User: The target is AlpA, a putative DNA-binding transcriptional regulator from Actinomycetes, or possibly one domain of it.

Target sequence: MTTRTRLVCRCGGAIRPRRYLTIPELCEDLDITRSTYYDWRRTGKAPRSRRLPNGSIRIDRDVYEAWLDTLIEEDN

Starting minibinder, 93 residues: SPSKAEVLKEAKAGIKELIKKIPELSKKIKDGKKLAKEFLKAGKKFIKKLAKKDDDGTIAARYKKAIDIAGVALSDGQVEDAKDILTELINAN

Computed backbone of the complex, before any changes:
């Protein structure tokens, strides 16, 4: 079901991921609580974010994906 | 000196008061960083009082952490998230 259309949009007949995630979308994608996310913000572990002029927080999808890559553990 | 159960009861009551304070402050202060600063001032006063009664400091440290996390949410303009963080704390304990 695609009821979460904010993560995917349709432009000119093509489907592409949205450029940004909101805090709820990021938490849902990672299956974490908002408390965990804000603790990561507090301790410098969260992905970089943008503050819009209205105060809203957005996380660039490419920044989020790059941040995810930093979490990959080395096999040993 | 009070028992762990008595300290925890006081901690929960104090968090409930901080939750009530958030909308009061939000009506007066629209800037998220300033709002968080005033909220954290109230939180520090509360934690200082709680710490005097908390022999090993474990309850005070746990509650201070949650207050600090809620402050980050307030600084980001997320008033409802801040309230939810504190509500989850008292429901978990």
């Amino acid at each position: 079901m695609t009821t979460r259309t904010r993560l995917v949009c349709r432009c000119g007949g093509a489907i592409r991921p949205r450029r940004y995630l909101t805090i709820p979308e990021l938490c849902e994608d990672l299956d974490i609580t908002r408390s965990t996310y804000y603790d990561w913000r507090r301790t410098g572990k969260a992905p970089r974010s943008r503050r819009l002029p209205n105060g809203s927080i957005r996380i660039d999808r490419d920044v989020y994906e790059a941040w995810l890559d930093t979490l990959i553990e080395e096999d040993n | 000196s009070p028992s762990k159960a008595e300290v925890l009861k006081e901690a929960k009551a104090g968090i409930k008061e901080l939750i009530k304070k958030i909308p009061e402050l939000s009506k007066k202060i629209k800037d998220g960083k300033k709002l968080a600063k005033e909220f954290l001032k109230a939180g520090k006063k509360f934690i200082k009082k709680l710490a005097k009664k908390d022999d090993d400091g474990t309850i005070a440290a746990r509650y201070k952490k949650a207050i600090d996390i809620a402050g980050v949410a307030l600084s980001d303009g997320q008033v409802e998230d801040a309230k939810d963080i504190l509500t989850e704390l008292i429901n978990a304990n």

What is the site like?

Reply: It is mostly helical, with target Tyr38 amid Ser35, Asp39, the basic Arg34, Arg41 and Arg42, and the nonpolar Ile23 and Pro24. Target strands add Arg51 and Ile57. The binder faces it mainly with helices 3 and 4 and their connecting loop. All structures and binding outcomes here are computed predictions, not measurements.

User: Call the best design so far the template. Assume D81N is introduced. Is binding predicted to drop?

Reply: Yes, it is predicted to drop. Binder Asp81, on helix 4, forms a salt bridge with target Arg34 and a hydrogen bond with target Tyr38. With neutral asparagine, the binder cannot be placed reliably, perhaps because nothing makes up for the lost charge pair. The starting design remains the template.

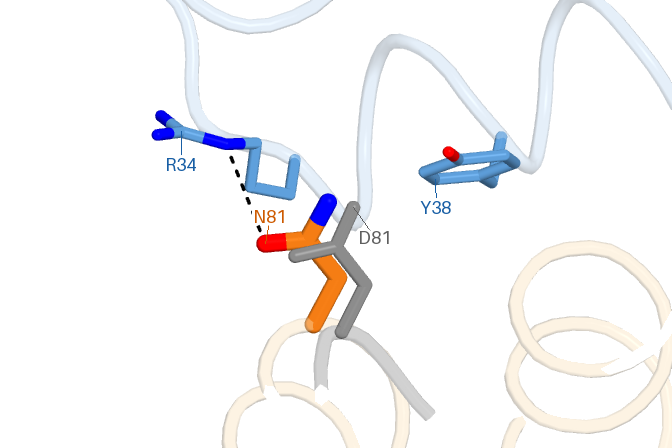
D81N beside target Arg34 and Tyr38, with the old side chain gray, the new one orange and target residues blue. These views use one predicted model apiece and draw its polar contacts as dashes; the discussion ignores those that don't recur across predictions.

User: Which better describes the I85H variant: a stronger binder than the template, or a weaker one?

Reply: A stronger one, as predicted. On helix 4, binder Ile85 rests against target Ser35 and Tyr38, whereas histidine hydrogen-bonds to that serine, plausibly a better match for its hydroxyl. Elsewhere, binder Lys33 gains contact with target Arg51, and binder Val72 with target Arg41. Binder Ile69 leaves target Ser35 and Tyr38, and binder Asp84 loses its salt bridge to target Arg34. I85H joins the template.

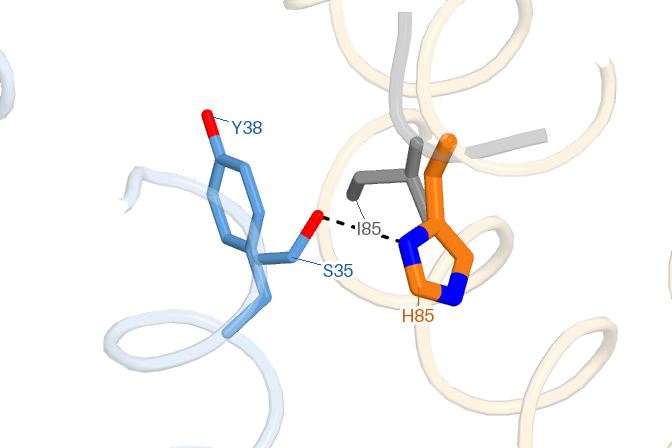
I85H with target Ser35 and Tyr38.

User: What is the expected binding outcome of H85Y?

Reply: Probably greatly diminished binding. Binder His85 hydrogen-bonds to target Ser35, but tyrosine yields no dependable arrangement of the complex. Its longer side chain may overshoot the serine or crowd the interface. Histidine stays.

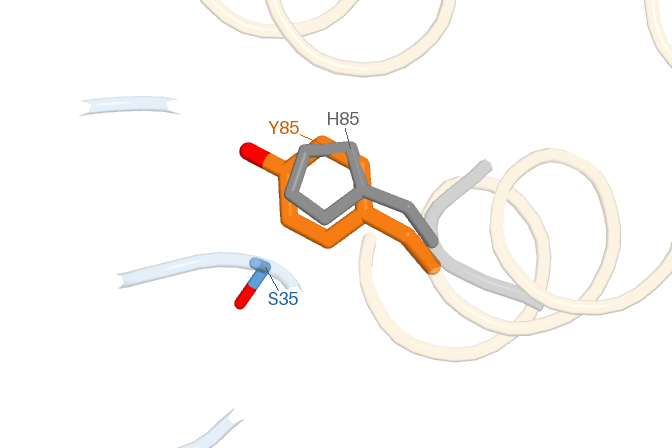
H85Y with target Ser35.

User: Judge the D81Y variant: does binding drop?

Reply: No, it is predicted to hold steady. Tyrosine gives up the aspartate's salt bridge and hydrogen bond, but still lies against target Arg34 and Tyr38 and hydrogen-bonds to the backbone of target Ser35. Binder Gln78 gains a hydrogen bond to target Arg34 and binder Ile69 regains target Tyr38, while binder His85 loses its bond to the serine. These exchanges seem to cancel, suggesting the charge is replaceable. The template keeps Asp81.

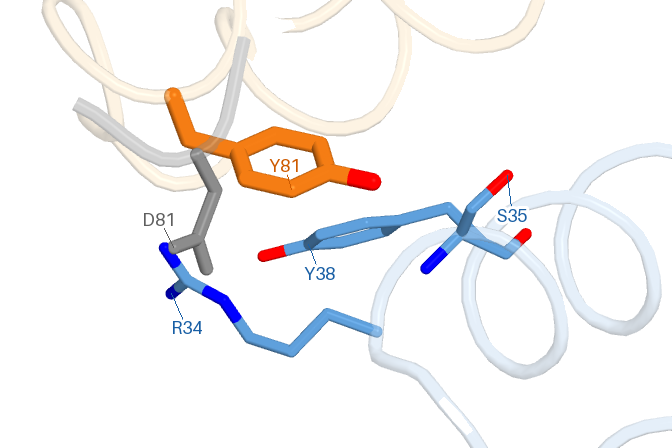
D81Y with target Arg34, Ser35 and Tyr38.

User: If D76F/Q78F is made, would you call the result a stronger or weaker binder?

Reply: Far weaker, by prediction, so it is set aside. Binder Asp76, on helix 3, pairs with target Arg41 and Arg51 and touches target Ile57, while binder Gln78, in the loop, leans on target Tyr38. The variant finds no convincing fit. Losing the acid between two arginines is a likely cause, though this trial cannot separate the mutations.

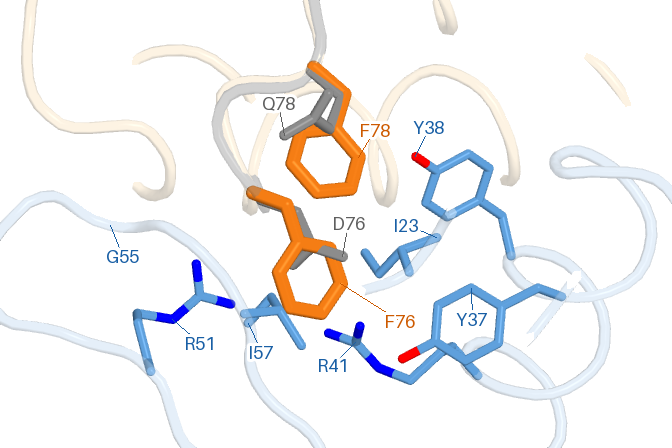
D76F/Q78F laid onto the template's pose, with target residues including Tyr38, Arg41 and Arg51.

User: Assume L89I is introduced. Is binding predicted to drop?

Reply: No, it is predicted to rise. Neither leucine nor isoleucine at this helix 4 position keeps lasting contact with the target, so the contacts do not explain the gain. L89I is carried forward.

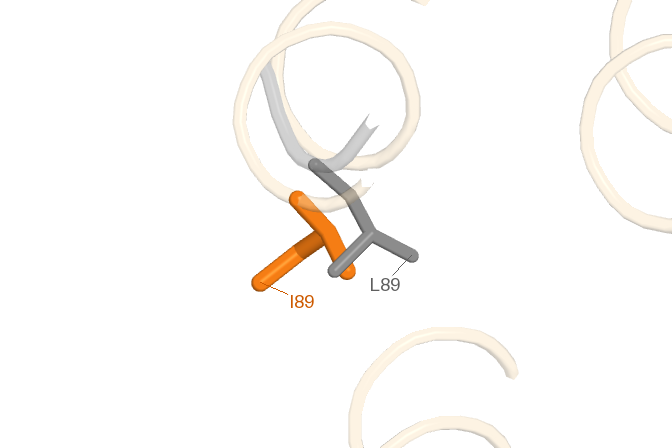
L89I, with no target residue near enough to draw.

User: Is the I69D variant better described as stronger or weaker than the template?

Reply: Much weaker in the prediction. Binder Ile69, on helix 3, sits against target Asp39, and with aspartate the binder's placement becomes uncertain. Replacing a nonpolar surface with an acid beside another acid probably brings repulsion. Isoleucine stays.

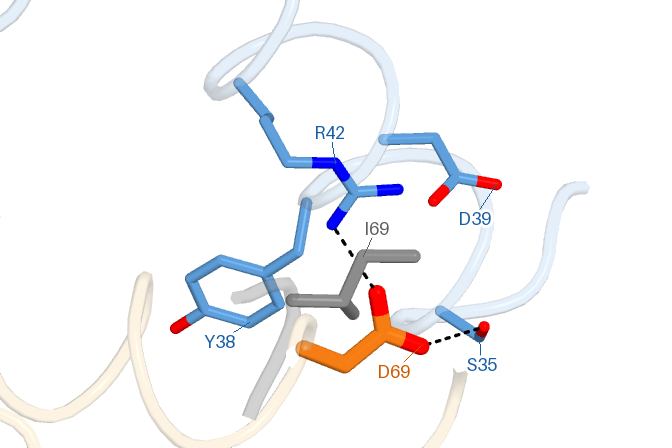
I69D with target Ser35, Tyr38, Asp39 and Arg42.

User: What outcome is expected for K65Y/D76Y?

Reply: Probably a large loss of binding, so the template stands. On helix 3, binder Lys65 forms a salt bridge with target Asp39, as binder Asp76 does with target Arg41 and Arg51. Bulky, neutral tyrosines cannot supply those charge pairs, which may be why no clear binding mode emerges. Neither mutation can be blamed alone.

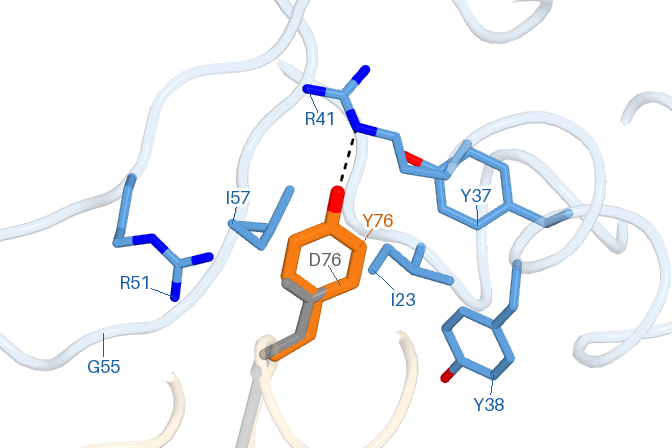
D76Y with target residues including Arg41, Arg51 and Ile57.

User: Judge K65Q/Q78M: does binding drop?

Reply: No, predicted binding climbs sharply. Binder Lys65 pairs with target Asp39 but also sits near the like-charged target Arg42; glutamine only grazes both. In the binder's loop, Met78 keeps the glutamine's contact with target Tyr38 and adds target Pro24, while binder Asp76 gains target Ile23. Wider nonpolar packing and relief of repulsion may both contribute, in unknown shares. Both mutations enter the template.

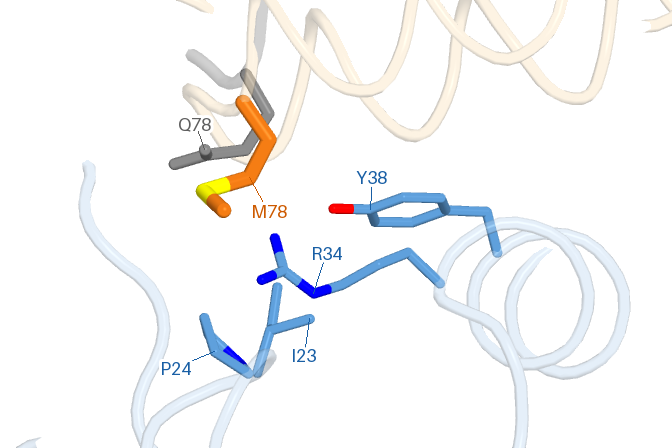
Q78M with target Ile23, Pro24, Arg34 and Tyr38.

User: If S75A is made, is the result stronger or weaker?

Reply: Neither; predicted binding is comparable. Binder Ser75, on helix 3, hydrogen-bonds to target Arg51 through a backbone interaction that persists with alanine, so the hydroxyl appears dispensable. The template retains serine.

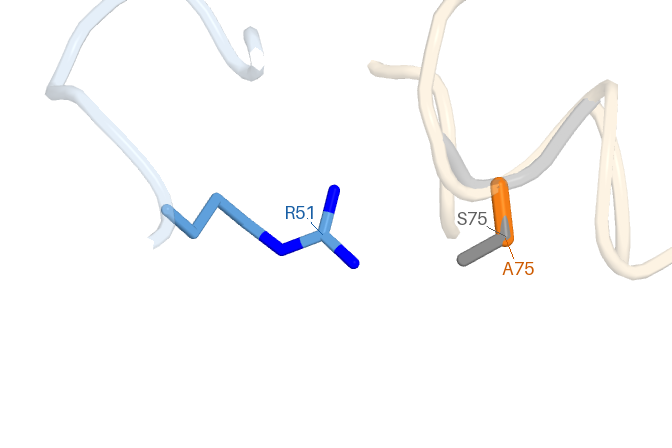
S75A with target Arg51.

User: Assume P23K/G71A is introduced. Is binding predicted to drop?

Reply: No, it is predicted to stay level. Binder positions 23, on helix 1, and 71, on helix 3, have no consistent contact with the target before or after. Neither mutation is kept.

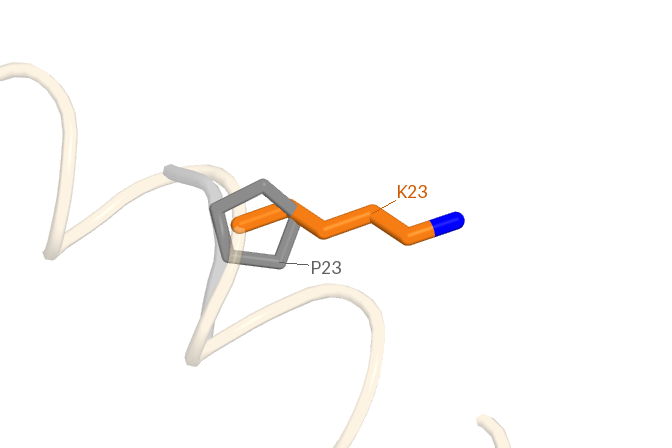
P23K, with no target residue close enough to show.

User: Which describes P23K/D84K: stronger than the template, or weaker?

Reply: Neither; it is modelled as binding equivalently and is not adopted. Neither position engages the target, with old or new side chains. Binder Asp84, on helix 4, has already lost its salt bridge to target Arg34, which may be why reversing its charge is tolerated.

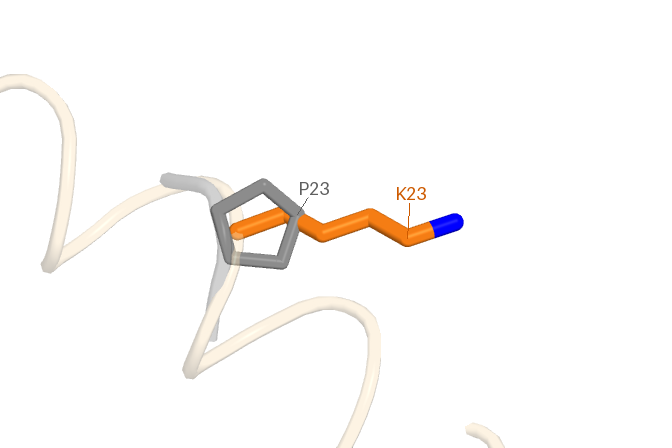
P23K, without any target residue in drawing range.

User: What is the expected outcome of G71A/N93Q?

Reply: Probably unchanged binding. The added methyl on helix 3 and the longer amide at the binder's C-terminus form no persistent target contacts, just like the residues they replace. The template stays as it is.

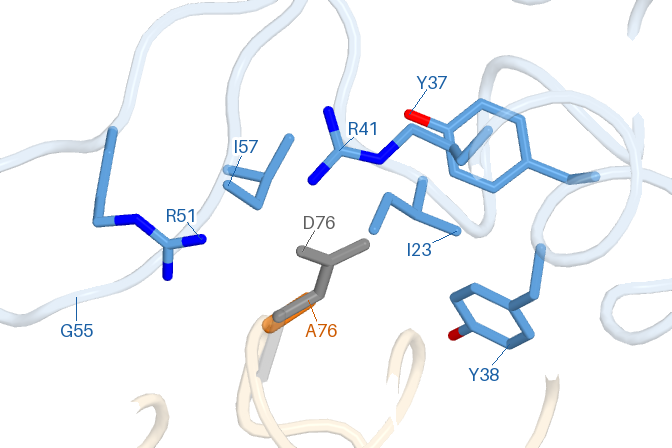
D76A laid onto the template's pose, with target residues including Arg41, Arg51 and Ile57.



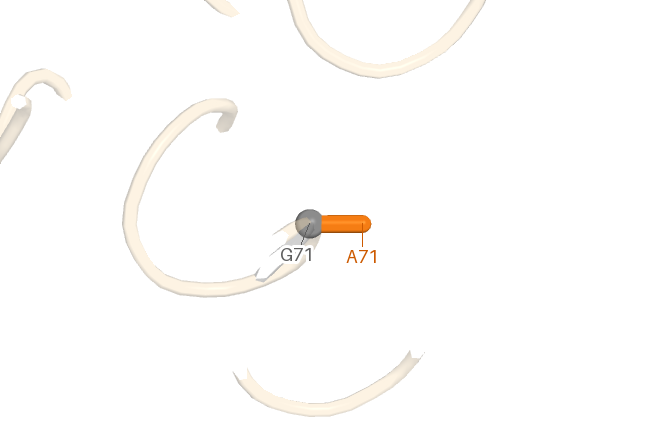
G71A, with no target residue near enough to appear.

User: Judge D76A, the trial that comes just before G71A/N93Q on the same template: does binding drop?

Reply: Yes, predicted binding drops steeply. Binder Asp76 bridges target Arg41 and Arg51 and nestles against target Ile23 and Ile57; with alanine, the complex is no longer well defined. Because this mutation stands alone and adds no bulk, it suggests that the aspartate's own interactions matter. Aspartate stays.

User: If A73V/E88N is made, would you call the result stronger or weaker?

Reply: Far weaker, as computed, so neither is kept. Binder Ala73, on helix 3, lies against target Tyr38, while binder Glu88, on helix 4, just brushes target Ser35. The variant has no trustworthy docked position. Branched valine may crowd the tyrosine ring, but the lost acid could also contribute.

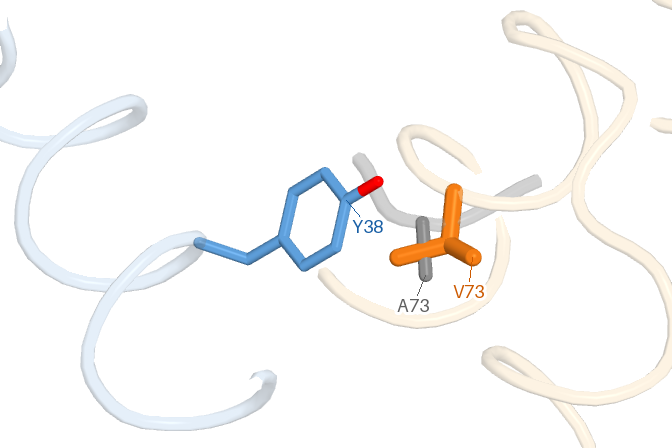
A73V with target Tyr38.

User: Assume K33D/S75Y is introduced. Is binding predicted to drop?

Reply: Yes, it is predicted to drop. Binder Lys33, on helix 2, rests against target Arg51 despite their like charges, and the shorter aspartate loses that contact without forming a salt bridge. Binder Tyr75 keeps the backbone hydrogen bond to that arginine and also lies against it. Lost lysine packing or added tyrosine bulk could be responsible. The template is unchanged.

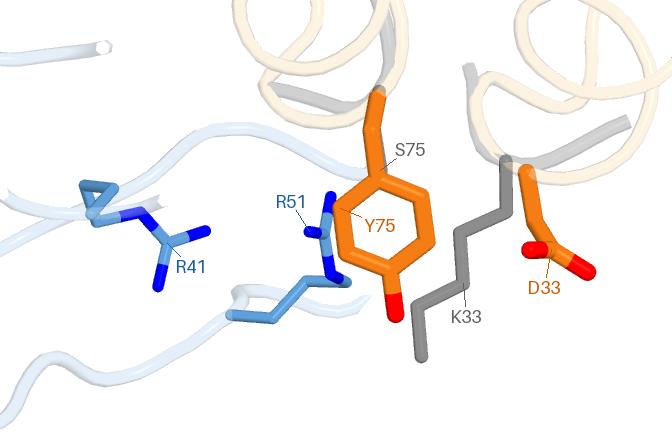
K33D/S75Y with target Arg41 and Arg51.

User: Which design is best overall?

Reply: The one carrying K65Q/Q78M/I85H/L89I, predicted to bind far better than the start, with a confidently modelled interface.

Final sequence: SPSKAEVLKEAKAGIKELIKKIPELSKKIKDGKKLAKEFLKAGKKFIKKLAKKDDDGTIAARYKQAIDIAGVALSDGMVEDAKDHLTEIINAN

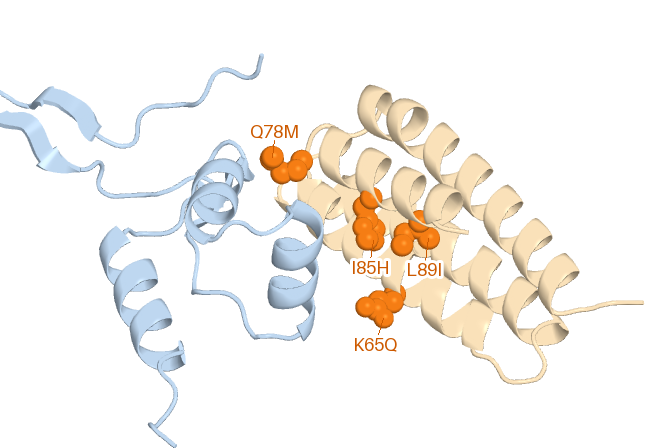
The final complex, with the target pale blue, the binder pale orange and side chains that differ from the start as orange spheres.

User: What does this target want from a binder?

Reply: The predictions favor aspartate at binder position 76, paired with target Arg41 and Arg51. Around target Tyr38 they favor nonpolar packing from binder Val72, Ala73 and Met78, the methionine's benefit being seen only together with neutral Gln65. Binder His85 suits target Ser35, and binder Ile89 helps for reasons the contacts leave open. Binder position 81 accepts aspartate or tyrosine against target Arg34 and Tyr38.

In the binder, the predictions argue against replacing Asp76, or placing aspartate at 69, asparagine at 81 or tyrosine at 85. They also disfavor A73V/E88N and K33D/S75Y as pairs. Although the site is rich in arginine, an acid seems useful only where it can reach a partner.